# Designing a minibinder for a plasmid stabilization protein

How can one small protein match both a cluster of negative charges and the small, nonpolar side chains beside it? That is the problem posed by this mostly helical site on a plasmid stabilization system protein from Alphaproteobacteria. The 71-residue binder meets it mainly with helices 1 and 3.

Target sequence: MAFRLTPQAEMDIEEIASFIAVDSPSAAAGWYEKMLRRCRRLGEMPGLGVSRPEVRGGLRSLAAGNSLILYRQAADGAAEIVRVVHGARKWQDLLDG

Starting binder: MSHISPEDARAAVRAFVAFVEEVRDLDPPDEELMREHDEKAAQMPNLSDDAKGLWRRLFRKLLRHRAAARQ

Predicted complex (target, then binder):
Amino acid sequence: MAFRLTPQAEMDIEEIASFIAVDSPSAAAGWYEKMLRRCRRLGEMPGLGVSRPEVRGGLRSLAAGNSLILYRQAADGAAEIVRVVHGARKWQDLLDG
Amino acid sequence: MSHISPEDARAAVRAFVAFVEEVRDLDPPDEELMREHDEKAAQMPNLSDDAKGLWRRLFRKLLRHRAAARQ
């Protein structure tokens, strides 16, 4: 099983890593490596996260430290990472407007 | 954008972090930071084009975050 990043998820990861790097470049590197490791694990075990039908059918989430990975299992079995949210920001606001 | 290999992505992030750590304690103005970034990029022929692209995107986003923090 593999994982894929949507363009928005890729931008989310870049945005978060750059934000962390303002204050702590080493923390940004650690976060980035952990994030890639989590995404790979979702490709291996797509059922690891929690189903979120209240947000969108087929959507799942996985908490990763102070981050939340929003993903779905694609028709070919791959984990498709849709969004990544960092910190205490309410991810519902990103989806509800 | 999602076509960058994991090894290339790691190299780009590592280079980005090393650059930011090198200049962070000096707290240079954004204009000087841009000049230092351009010099470092010219000296990194071993990074693939995809890795250089990621590094530039991270740098541009870093500058935006720095500007926002001053607001």

All structures and outcomes here are computed predictions, so real binding may differ. Each variant edits the running best, initially the starting binder, and is compared with it. Residues belong to the binder unless marked as the target's.

## The two contact helices and nearby loops

Problem: I4, in a loop, only grazes target E10, while V13 on helix 1 rests against target Y32. What do I4E and V13L do together?

Solution: The variant scores far below the running best and has no reliable placement on the target. Charge repulsion or crowding could be responsible, but the edits cannot be separated.

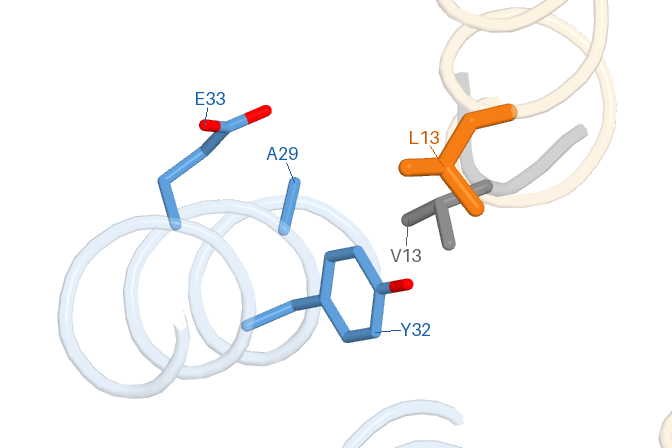
V13L is overlaid on the earlier pose near target A29, Y32 and E33, with the old side chain gray, the new orange and target residues blue. Here and below, any dashes link polar atoms that lie close in one sampled model; the discussion ignores those that don't recur across predictions.

Problem: L54 on helix 3 lies against target E14. How does L54K fare?

Solution: It scores far below the running best, with no dependable bound arrangement. Despite the neighboring acid, this position probably needs leucine's nonpolar bulk more than a positive charge.

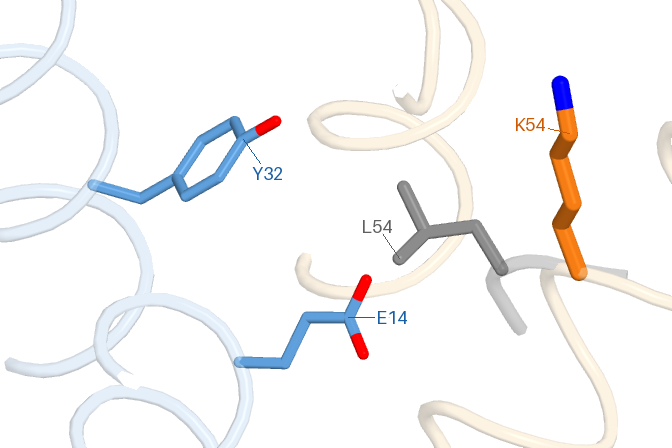
L54K is laid onto the earlier pose beside target E14 and Y32.

Problem: L62 on helix 3 touches target A21 and V22. Does the isomer swap L62I matter?

Solution: The variant scores below the running best, and its docking is uncertain. Isoleucine branches closer to the backbone, which may suit the helix or this patch less well.

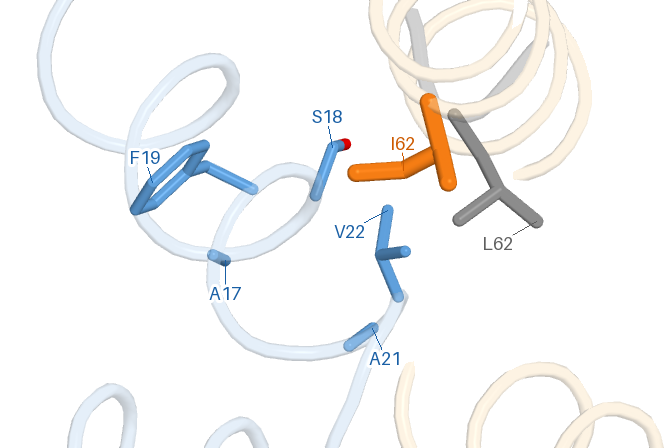
L62I is superimposed on the earlier pose with target A17, S18, F19, A21 and V22.

Problem: P6 on helix 1 makes no consistent contact with the target. What follows from P6E?

Solution: This variant scores above the running best and replaces it. E6 forms a salt bridge with target R40, a pairing of opposite charges that probably helps anchor helix 1.

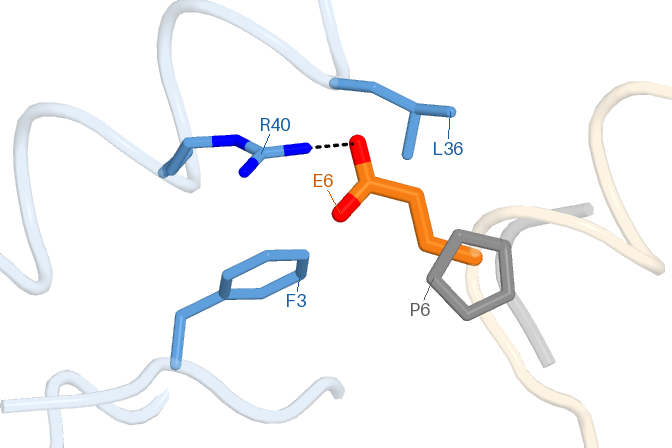
P6E appears with target F3, L36 and R40.

Problem: R57 on helix 3 lies along target E14 and forms a salt bridge with it. What does R57H do?

Solution: The score falls far below the running best, and no clear pose emerges. Histidine is shorter and mostly neutral, so it probably cannot maintain the charge pair.

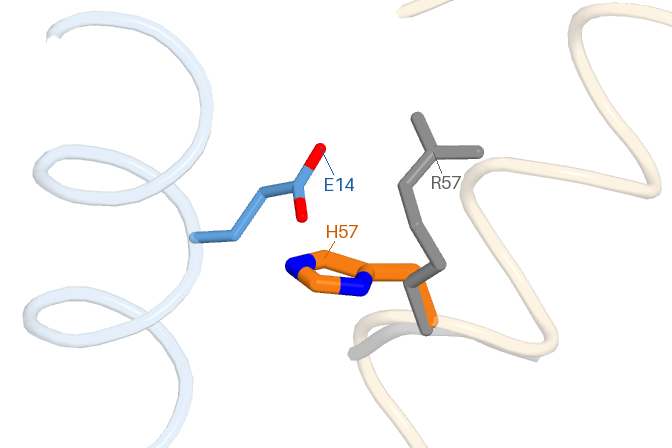
R57H is overlaid on the earlier pose beside target E14.

Problem: V17 on helix 1 touches target P25 and A29. H65 on helix 3 hydrogen-bonds to target E15, at both backbone and side chain, and contacts target S18 and F19. How does V17L with H65D fare?

Solution: The pair scores far below the running best and cannot be placed reliably. Aspartate may repel target E15, and leucine may crowd its neighbors; either could contribute.

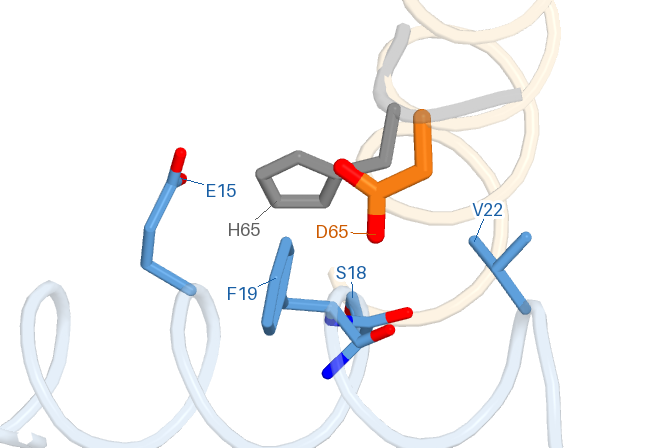
H65D is laid onto the earlier pose near target E15, S18, F19 and V22.

Problem: N46 sits in a loop with no lasting target contact. What comes of N46E?

Solution: It scores far above the running best and is carried forward. E46 also lacks a consistent partner, while target S18 now hydrogen-bonds with H65 instead of the L58 backbone. These contacts do not explain so large a gain.

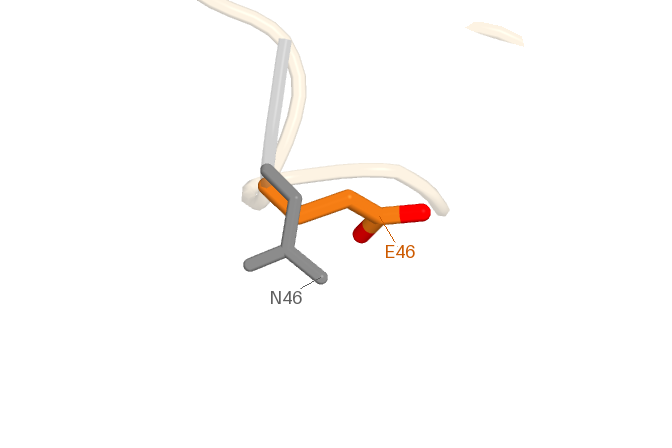
N46E is shown with no target residue near enough to draw.

## The acidic patch and its nonpolar neighbors

Problem: L58 on helix 3 leans on target E14. What happens with L58T?

Solution: The variant scores far below the running best. T58 touches target S18 instead, and L54 gains contact with target Y32. Smaller, polar and less favorable in helices, threonine probably supports this face poorly.

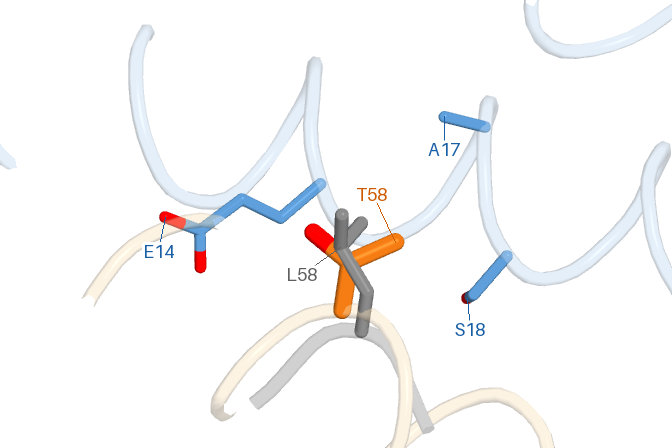
L58T appears with target E14, A17 and S18.

Problem: R57 and K61 on helix 3 each touch target E14 and form a salt bridge with it. What if they trade identities through R57K and K61R?

Solution: The exchange scores far below the running best. K57 still touches target E14 but loses its bridge, while R61 bridges target E14 and E15. H65 gains contact with target V22, and V13 leaves target A29. Net charge is unchanged, so charge placement likely matters, though neither edit is isolated.

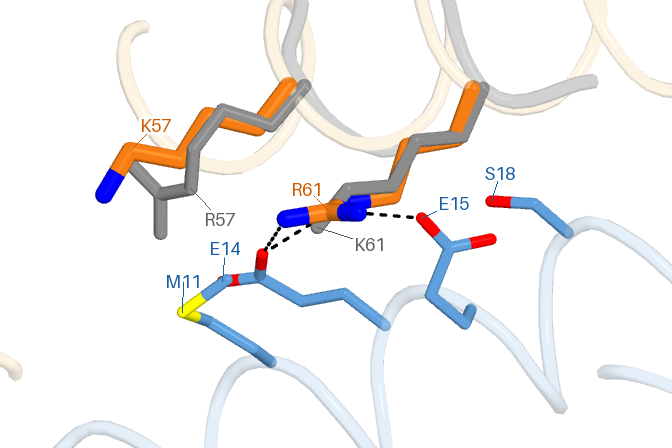
R57K and K61R are shown with target M11, E14, E15 and S18.

Problem: H65 now hydrogen-bonds to target E15 and S18 and nestles against both and target F19. How does H65E compare?

Solution: Its score lands far below the running best, without a trustworthy pose. Replacing a hydrogen-bonding ring with an acid probably repels target E15.

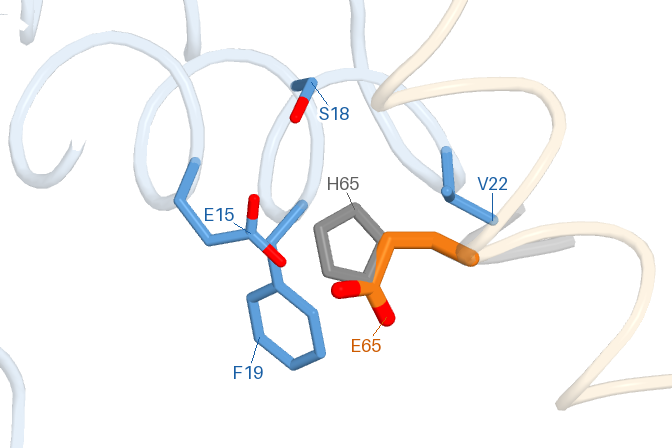
H65E is superimposed on the earlier pose with target E15, S18, F19 and V22.

Problem: V17 rests on the ring of target P25. What is the effect of V17W?

Solution: The variant scores far below the running best, and its placement is unresolved. Tryptophan is probably too large for the space between the helices.

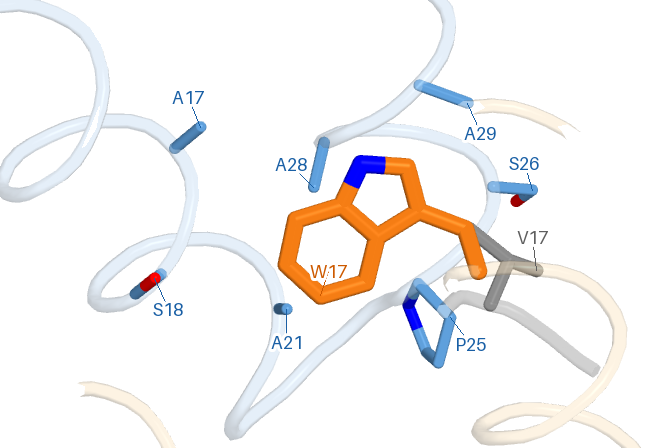
V17W appears among target residues including A21, P25 and A29.

Problem: K61 lies against target E14 and pairs with its charge. Where does K61V land?

Solution: It scores far below the running best, with no convincing bound arrangement. Valine has neither the charge nor the reach for that salt bridge, which likely explains the drop.

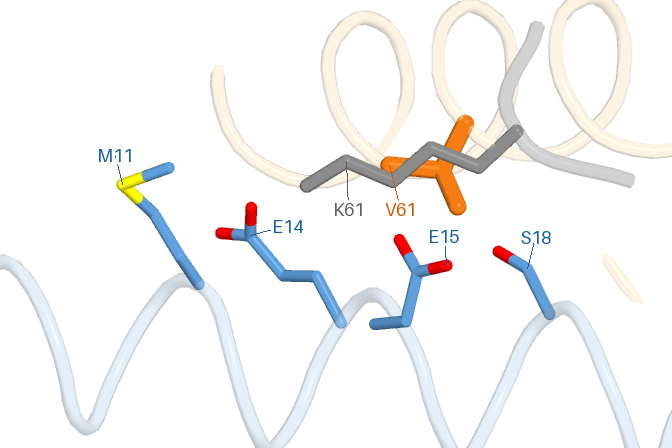
K61V is drawn with target M11, E14, E15 and S18.

Problem: V17 contacts target P25. How does V17F fare?

Solution: This edit scores below the running best. F17 touches target A17, A21, P25, A28 and A29, and R24 and L58 gain contacts. However, A9, V13 and F16 lose theirs with target Y32, A29 and A21, respectively. The ring may win its contacts by displacing other parts of helix 1.

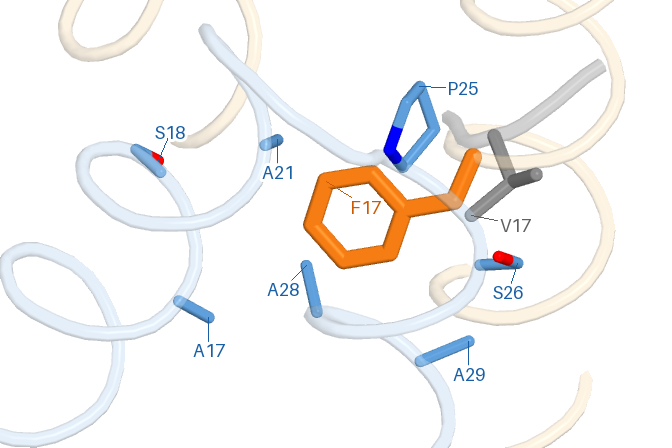
V17F is shown among target residues including A17, A21, P25, A28 and A29.

Problem: V13 touches target A29 and Y32, and L54 touches target E14. What results from V13L with L54Y?

Solution: Together they score far below the running best. Both positions keep their partners and R24 gains a hydrogen bond, but packing is lost between A9 and target Y32 and between R57 and target E14. Added bulk at either position may push neighbors away.

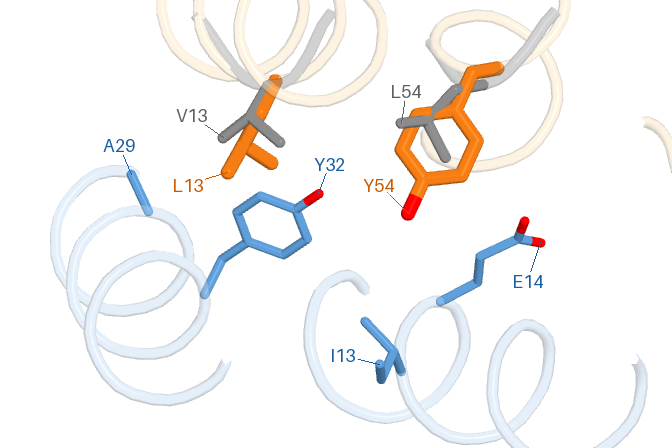
V13L and L54Y appear with target I13, E14, A29 and Y32.

## Around target V22 and the adjoining turn

Problem: R66 on helix 3 sits against target V22. What does R66Q change?

Solution: The score drops far below the running best. Q66 still touches target V22, so the contacts offer no explanation. Losing positive charge near an acidic surface is one possibility.

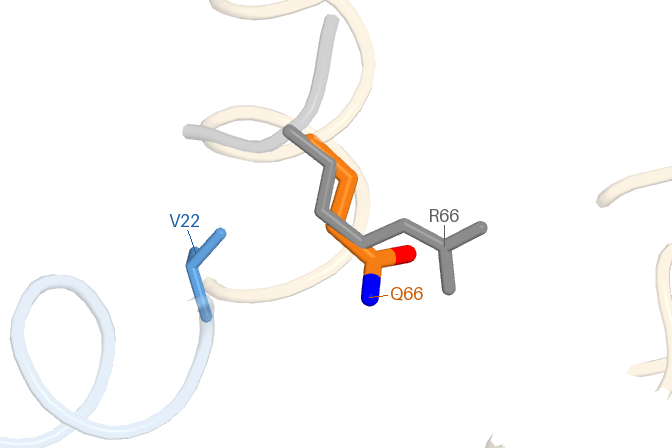
R66Q is drawn beside target V22.

Problem: M1, at the binder's tip, touches target L5 and T6, while L62 touches target A21. How do M1S and L62Y fare together?

Solution: The pair scores above the running best, and both edits are kept. S1 has no persistent contact, but Y62 covers target A21 and V22. F16 gains contact with target S18, H65 loses its hydrogen bond to that residue, and R24 gains hydrogen bonds to the backbone of target V22 and D23. The broad ring plausibly suits this nonpolar patch, though M1S may also contribute.

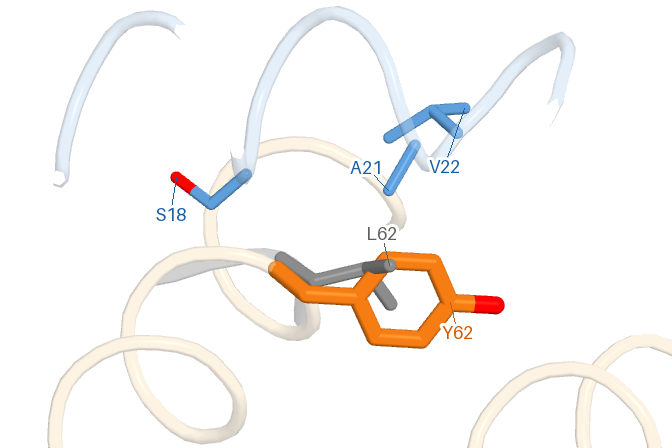
L62Y appears with target S18, A21 and V22.

Problem: R24, in the loop after helix 1, hydrogen-bonds to the backbone of target V22 and D23 and touches target P25. What happens with R24M?

Solution: It scores about level with the running best, so R24 stays. M24 retains only the contact with target P25, suggesting that the hydrogen bonds add little, perhaps because water can replace them.

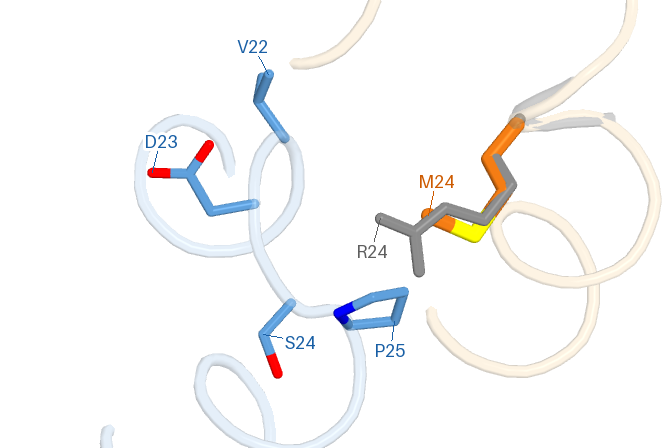
R24M is shown with target V22, D23, S24 and P25.

Problem: Y62 lies over target A21 and V22. What does removing its hydroxyl through Y62F do?

Solution: The score is about even with the running best, which keeps Y62. F62 covers the same residues, although R24 loses its hydrogen bond to target V22. The ring appears to matter more than the hydroxyl.

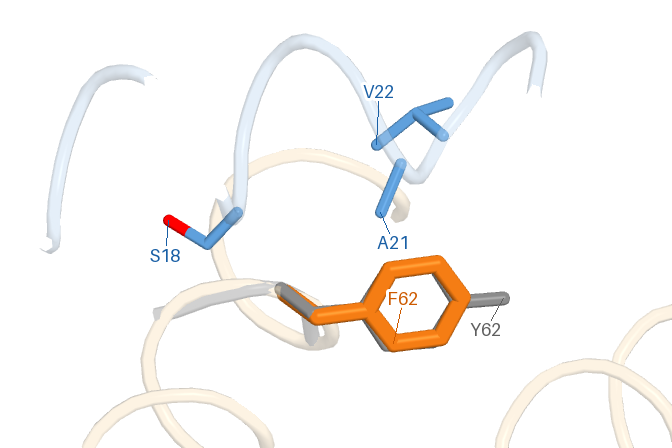
Y62F is drawn with target S18, A21 and V22.

Problem: R24 engages target V22, D23 and P25, while R57 forms its salt bridge with target E14. How does R24V with R57N compare?

Solution: The variant scores below the running best. V24 has no regular target contact, and N57 touches target E14 with a hydrogen bond replacing the salt bridge. Losing the charge pair, the contact with target P25, or both may account for the decline.

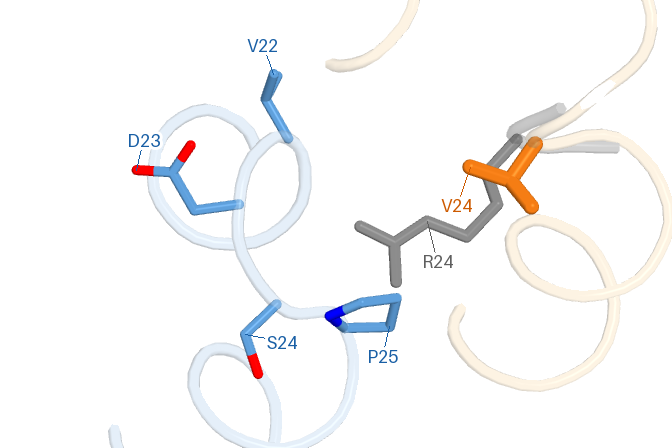
R24V appears with target V22, D23, S24 and P25.

## The whole interface

The overall best design carries M1S, P6E, N46E and L62Y. It scores far above the starting binder, and its interface is predicted with confidence.

Final binder: SSHISEEDARAAVRAFVAFVEEVRDLDPPDEELMREHDEKAAQMPELSDDAKGLWRRLFRKYLRHRAAARQ

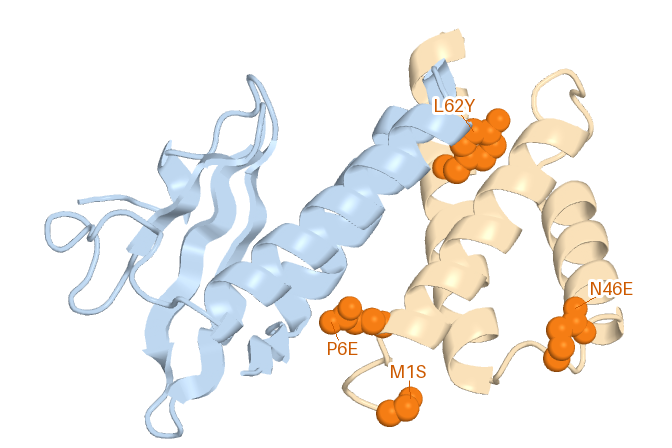
The final complex shows the target in pale blue and the binder in pale orange, with side chains that differ from the start as orange spheres.

On helix 3, the predictions favor long, positive side chains facing the acids: R57 and K61 at target E14, and R64 at target E15. Beside them belong leucines at 54 and 58, the hydrogen-bonding ring of H65, and arginine at 66. At 62, tyrosine and phenylalanine serve about equally over target A21 and V22.

On helix 1, the predictions favor glutamate at 6 opposite target R40, and compact valines at 13 and 17 against target Y32, A29 and P25, although position 13 is never edited alone. In the loops, position 24 accepts arginine or methionine against target P25, and glutamate is favored at 46 for reasons the contacts do not reveal.

For predicted binding, the changes to avoid are an acid at 65, bulky rings at 17, lysine at 54, branching near the backbone at 58 or 62, and loss of the salt bridges to target E14.